The surface covered by this antibody Fv was made of loops and strands, with a few helical residues alongside, and it mixed exposed nonpolar side chains with charged ones. It belonged to a transcription factor zinc-finger domain-containing protein from Gammaproteobacteria. Every structure and binding outcome described here was computed, and none was measured.

The target, possibly a single domain of that protein: MRYRFACSVDEEEDSSMQCPKCYGEMAKVSDDPVRVDQCSECHGLYFAQLDRQILEEIGSDTEIDSGDESLGAEYNEMVYVDCPKCNKMMDQRLTDNPVHIRFELCTSCHSGFLDAGELRQYMTEEYIEGFRALLPGE

The starting design: VH: QVQLQESGPGLVKPSQTLSLTCSFSGFSLSDSNYLVGWIRQPSGKGLEWLAYIFSFGSAIYNPSLKSRLTISKDTSKNQVSLKITSVTAADTAVYFCARMESPKLDYWGQGTLVTVSS VL: DIQMTQSTSSLSASVGDRVTITCRASQRIINFLAWYQQKPGKAVKLLIYYASSLQSGVPSRFSGSGSGTDYTLTISSLQQEDFATYFCQQLFSYPLTFGQGTKLEIK

Binder residues are marked heavy or light, and all others belong to the target. Numbering runs sequentially along each chain and follows no antibody convention. The starting design served as the first lead.

## Trial 1: Light 32

The mutation was F to Y at light position 32, where the CDR-L1 phenylalanine lay against Y23, M78 and Y80. The prediction was essentially no effect on binding, and the current lead stayed. Tyrosine kept M78 and Y80 but exchanged the Y23 contact for a hydrogen bond to the K21 backbone, perhaps an even trade.

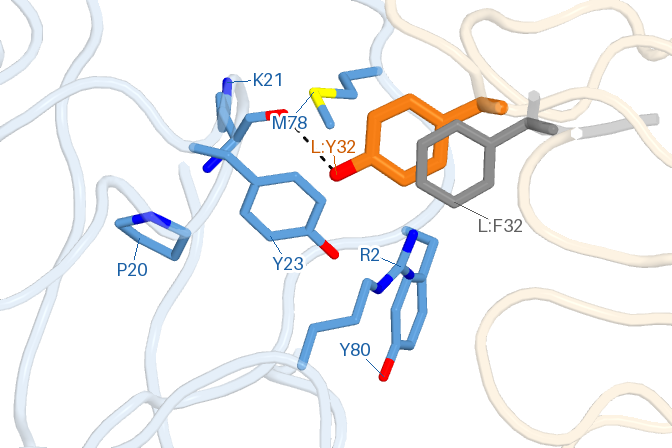
F to Y at light position 32, with the old side chain gray, the new one orange, and target residues including K21, Y23, M78 and Y80 blue. These views use one predicted model apiece and draw its polar contacts as dashes; the text counts only contacts that most of the models share.

## Trial 2: Heavy 58

S to K at heavy position 58 replaced a CDR-H2 serine that hydrogen-bonded to the Q92 backbone. The mutation seemed to hurt predicted binding and was dropped. The variant could not be placed reliably on the target, so its contacts were unknown. A long, charged side chain may have fitted poorly so near the target's strand.

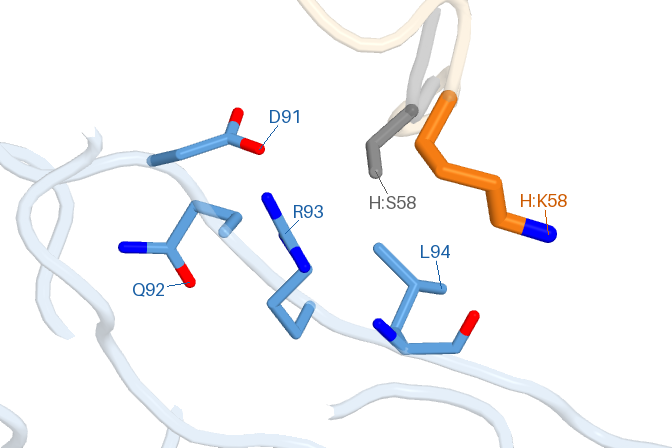
S to K at heavy position 58, laid onto the earlier design's pose, with D91, Q92, R93 and L94.

## Trial 3: Heavy 102

S to V at heavy position 102 altered a CDR-H3 residue resting against Y80. Modelled binding was about unchanged, and serine stayed. Valine reached M89 as well as Y80, but extra nonpolar contact here apparently offered no net benefit.

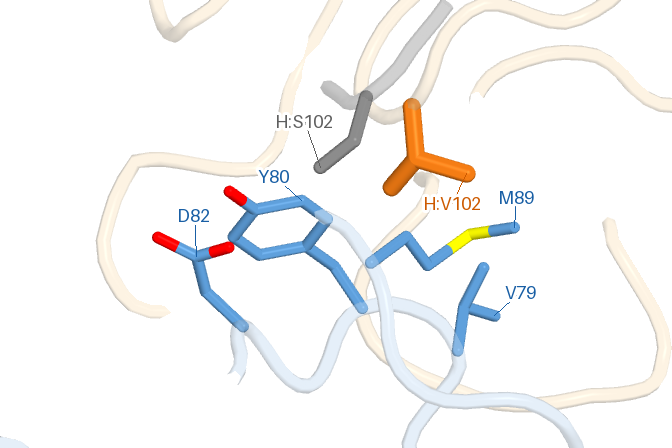
S to V at heavy position 102, with V79, Y80, D82 and M89.

## Trial 4: Heavy 33

N to E at heavy position 33 put a negative charge in CDR-H1, where asparagine had grazed K88 and M89. In the modelled complex, the variant bound about as favorably as the current lead and was not kept. Glutamate found no lasting partner, despite the positive charge of K88 nearby.

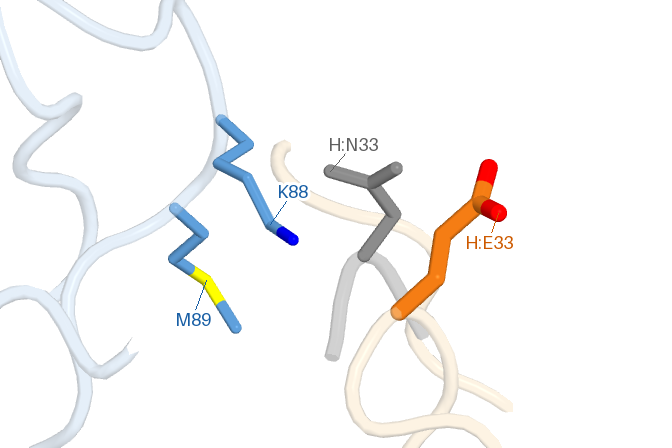
N to E at heavy position 33, with K88 and M89.

## Trial 5: Heavy 33, light 28 and light 32

This trial combined N to D at heavy position 33, R to S at light position 28 and F to M at light position 32. The asparagine had brushed K88 and M89, the CDR-L1 arginine had no stable partner, and the phenylalanine had touched Y23, M78 and Y80. The set was predicted to be roughly affinity-neutral and was left behind.

Aspartate formed a salt bridge with K88, the new serine remained unengaged, and methionine retained only Y80. Elsewhere, heavy S32 met T107. The charge pair may have offset lost aromatic packing, although the effects could not be separated.

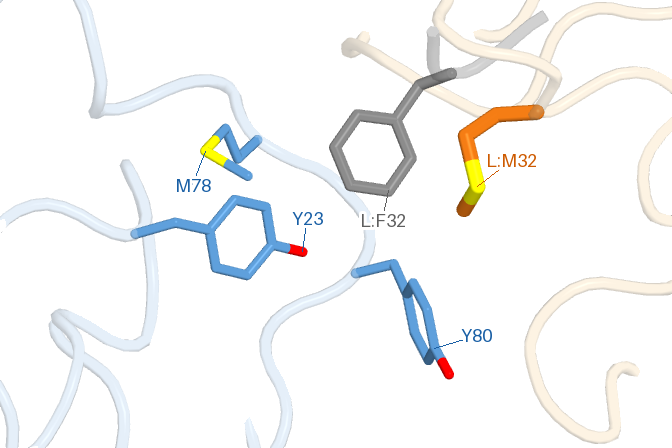
F to M at light position 32, with Y23, M78 and Y80.

## Trial 6: Light 94

Y to L at light position 94 replaced a CDR-L3 tyrosine that contacted E77, M78, V79 and R102 and shared a backbone hydrogen bond with E77. The prediction was enhanced binding, and the variant became the current lead.

Leucine kept that bond and the packing against E77 and V79. Heavy F54 gained contact with M89, light I30 met C22, and light R28 hydrogen-bonded to Y75, while light F92 lost its backbone bond to V79. Since leucine itself touched less, the benefit probably came from adjustments across the interface.

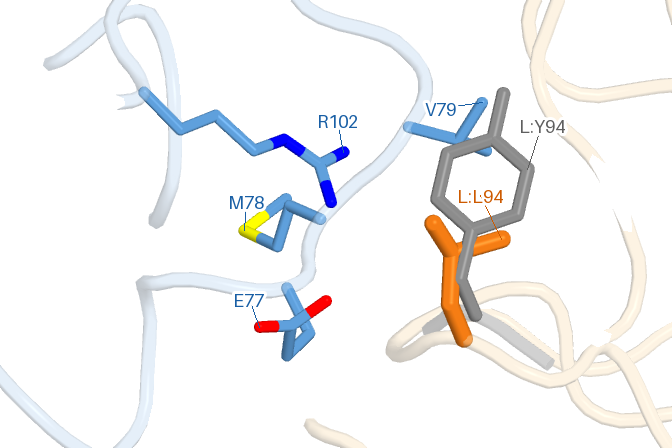
Y to L at light position 94, with E77, M78, V79 and R102.

## Trial 7: Light 94

L to V at light position 94 shortened the side chain lying against E77 and V79. This seemed not to matter for predicted binding, so leucine remained. Valine lost the packing but preserved the backbone bond to E77, suggesting that leucine's side-chain contacts contributed little in this setting.

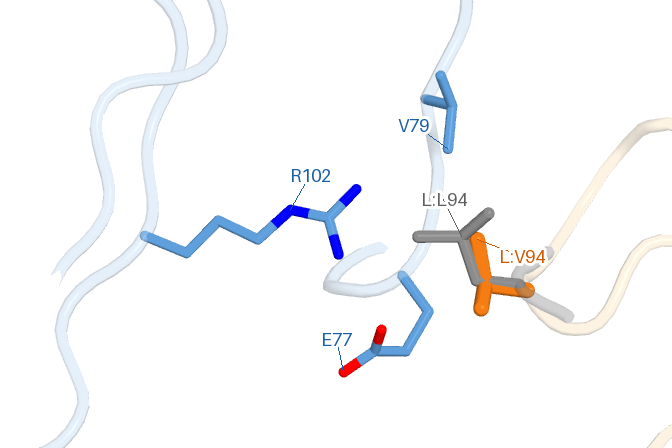
L to V at light position 94, with E77, V79 and R102.

## Trial 8: Light 28

R to L at light position 28 removed an arginine that now formed a salt bridge with E74 and a hydrogen bond with Y75, both helical residues. Modelled binding was severely impaired, and the mutation was discarded. Leucine made no persistent contact and could supply neither polar interaction. Their loss was the likely cause, since serine had been tolerated in trial 5, when the arginine was unengaged.

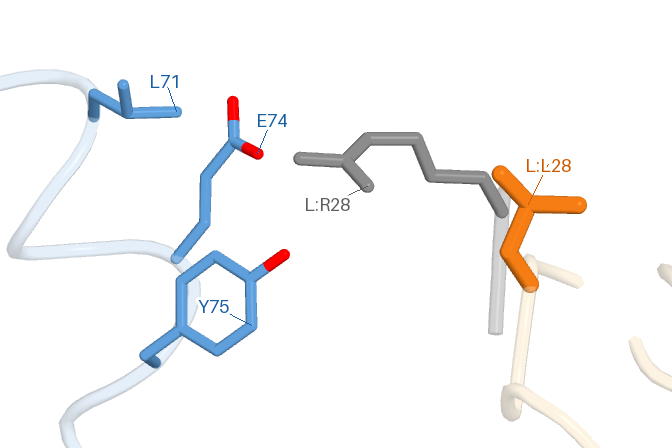
R to L at light position 28, with L71, E74 and Y75.

## Trial 9: Heavy 56

F to Y at heavy position 56 added a hydroxyl to a CDR-H2 ring touching M90, D91 and T107. In the computed complex, the variant bound about as favorably as the current lead, which was retained. Tyrosine stayed against D91 and T107 and hydrogen-bonded to the latter, but lost M90. The new bond may only have repaid the cost of taking its partners out of water.

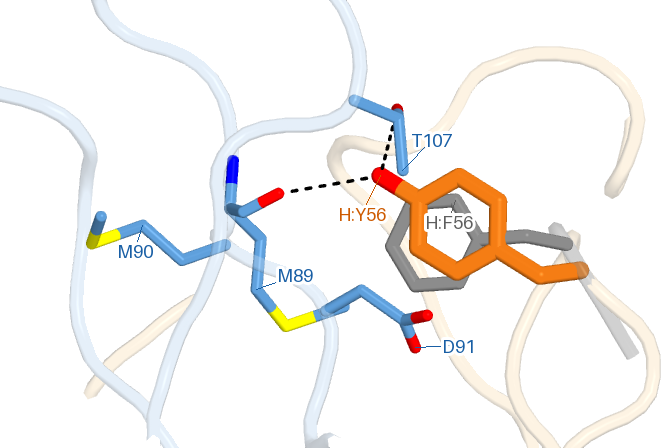
F to Y at heavy position 56, with M89, M90, D91 and T107.

## Trial 10: Heavy 56, light 30 and light 93

The mutations were F to G at heavy position 56, I to R at light position 30 and S to L at light position 93. The phenylalanine had contacted M90, D91 and T107, the CDR-L1 isoleucine had touched C22 and Y75, and the CDR-L3 serine had skimmed E77. Together they were predicted to be affinity-enhancing, and all were carried forward.

Glycine only grazed D91, arginine hydrogen-bonded to Y75 and the C22 backbone, and leucine settled against M78. The binder shifted, bringing heavy S58 against Q92 and L94 and restoring the backbone bond between light F92 and V79, while light R28 lost its bond to Y75. Less bulk in one place and more in another may have improved the fit, but this trial isolated no single mutation.

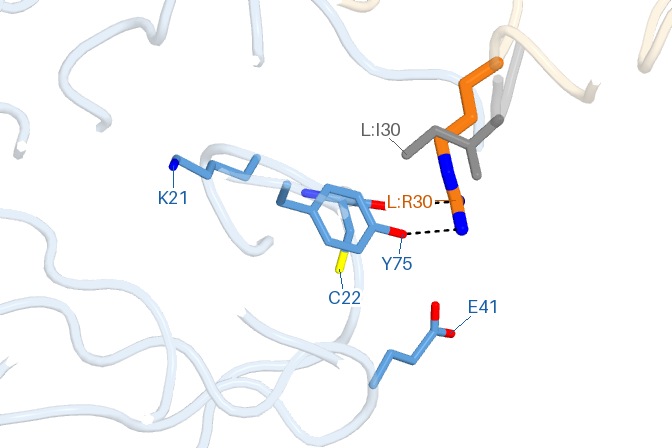
I to R at light position 30, with K21, C22, E41 and Y75.

## Trial 11: Heavy 102

S to G at heavy position 102 removed a side chain that touched Y80 and by now hydrogen-bonded to D82. The mutation seemed to help predicted binding and joined the current lead.

Glycine made only faint contact with Y80 and M89. Heavy I60 gained L94, while heavy S58 lost its packing against Q92 and heavy M100 lost Y80. These contacts did not readily explain the gain. As valine had earlier matched serine, glycine's backbone freedom may have been what mattered.

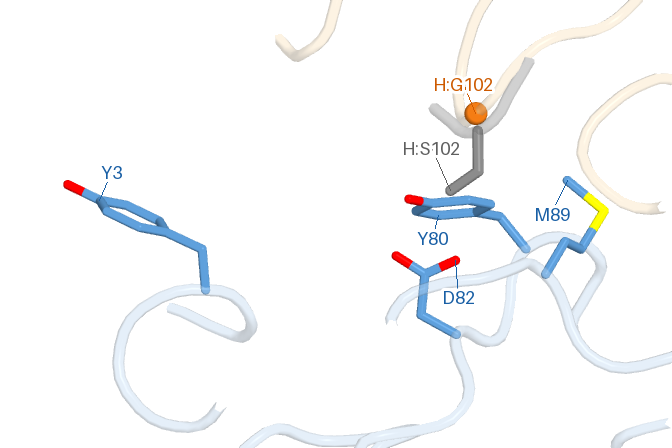
S to G at heavy position 102, with Y3, Y80, D82 and M89.

## Trial 12: Light 30

R to I at light position 30 restored the original residue where arginine lay against C22 and bonded to its backbone. Computed binding was about unchanged, and arginine stayed. Isoleucine merely brushed K21, which suggested that the arginine's contacts were dispensable in this design.

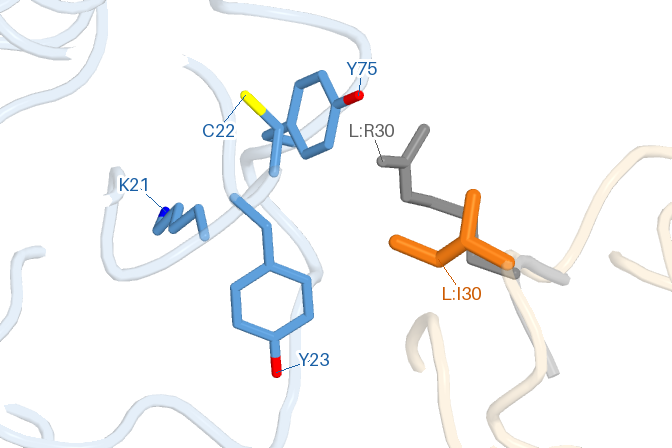
R to I at light position 30, with K21, C22, Y23 and Y75.

## Trial 13: Heavy 54, heavy 102 and light 92

This trial joined F to L at heavy position 54, G to L at heavy position 102 and F to K at light position 92. Heavy F54 in CDR-H2 had covered D91 and Q92, and the glycine had grazed Y80 and M89. Light F92 in CDR-L3 had touched Y75 and M78 and shared a backbone bond with V79. The variant was modelled to bind far less favorably than the current lead and was dropped.

No dependable arrangement of the complex emerged. Lost aromatic packing, crowding at CDR-H3 or a charge beside M78 could each have contributed.

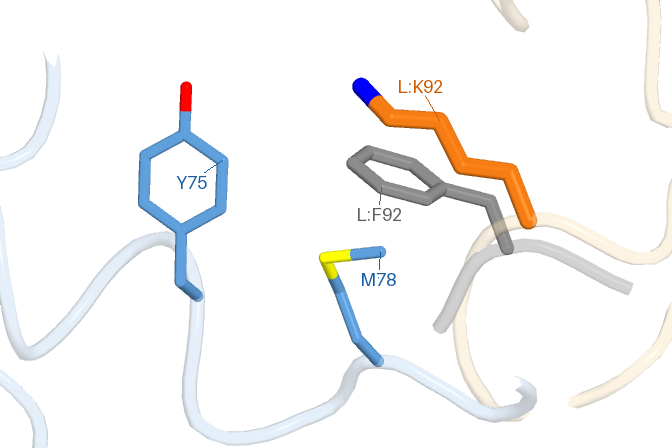
F to K at light position 92, with Y75 and M78.

## Trial 14: Heavy 56

G to F at heavy position 56 returned the ring to a site where glycine scarcely reached D91. The mutation was predicted to be affinity-reducing, so glycine stayed. Phenylalanine again met D91 and T107, and heavy Y52 gained V79, but heavy N33 lost a hydrogen bond to the M89 backbone. The ring may have hindered a better seating of the heavy chain, consistent with glycine having contributed in trial 10.

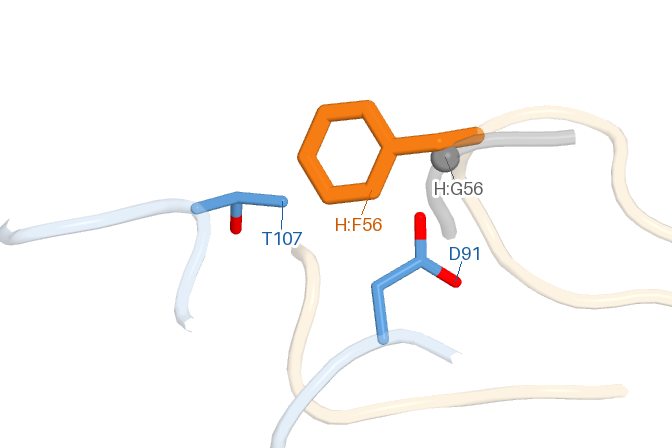
G to F at heavy position 56, with D91 and T107.

## Trial 15: Light 94

L to Y at light position 94 restored tyrosine where leucine touched V79 and shared a backbone bond with E77. The prediction was enhanced binding, and the variant became the current lead.

Tyrosine kept both interactions and added packing against E77 and R102. Heavy F54 exchanged D91 for the target's L94, heavy S58 moved its hydrogen bond from the backbone of Q92 to that of L94, and the heavy S55 backbone bonded to D91. The preference of trial 6 had reversed, probably because the intervening mutations had changed how the binder sat.

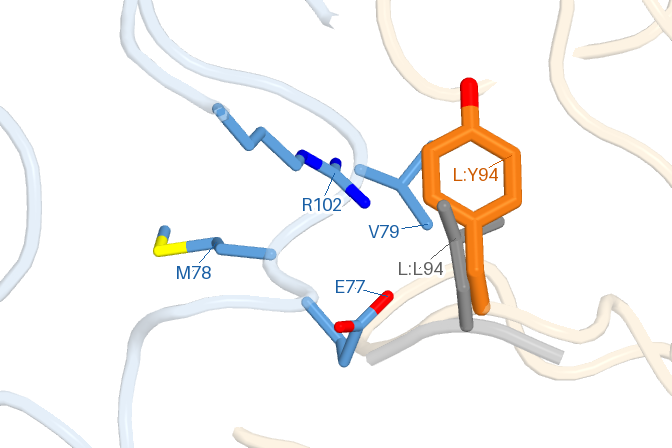
L to Y at light position 94, with E77, M78, V79 and R102.

## The resulting interface

The trial 15 design was the best overall, with a confidently modelled interface and far better predicted binding than the start. It carried F to G at heavy position 56, S to G at heavy position 102, I to R at light position 30 and S to L at light position 93.

Its sequence: VH: QVQLQESGPGLVKPSQTLSLTCSFSGFSLSDSNYLVGWIRQPSGKGLEWLAYIFSGGSAIYNPSLKSRLTISKDTSKNQVSLKITSVTAADTAVYFCARMEGPKLDYWGQGTLVTVSS VL: DIQMTQSTSSLSASVGDRVTITCRASQRIRNFLAWYQQKPGKAVKLLIYYASSLQSGVPSRFSGSGSGTDYTLTISSLQQEDFATYFCQQLFLYPLTFGQGTKLEIK

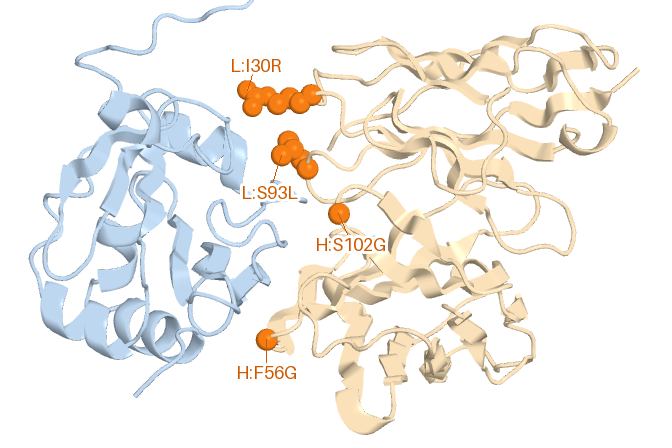
The whole final complex, with the target pale blue, the binder pale orange and side chains that differ from the start as orange spheres.

The predictions favored aromatic and nonpolar side chains over the target loop from E77 to Y80, supplied by light F32, F92, L93, Y94 and L96 and by heavy M100 and P103. Backbone hydrogen bonds from light F92 and Y94 accompanied that packing. Along the strand from D91 to L94, the favored arrangement was a ring at heavy 54 and small hydrogen-bonding residues at heavy 55, 56 and 58. Heavy S32, N33 and L35 covered K88 and M89, while the framework residue heavy K66 paired with D96.

Glycine was preferred at heavy 56 and 102, whereas added polar contacts often brought no predicted gain. The changes to avoid were lysine at heavy 58, a restored ring at heavy 56, leucine at light 28 while its arginine engaged E74 and Y75, and the combination in trial 13. At light 94, the favored side chain depended on the rest of the interface, so an earlier choice was worth testing again once the binder had moved.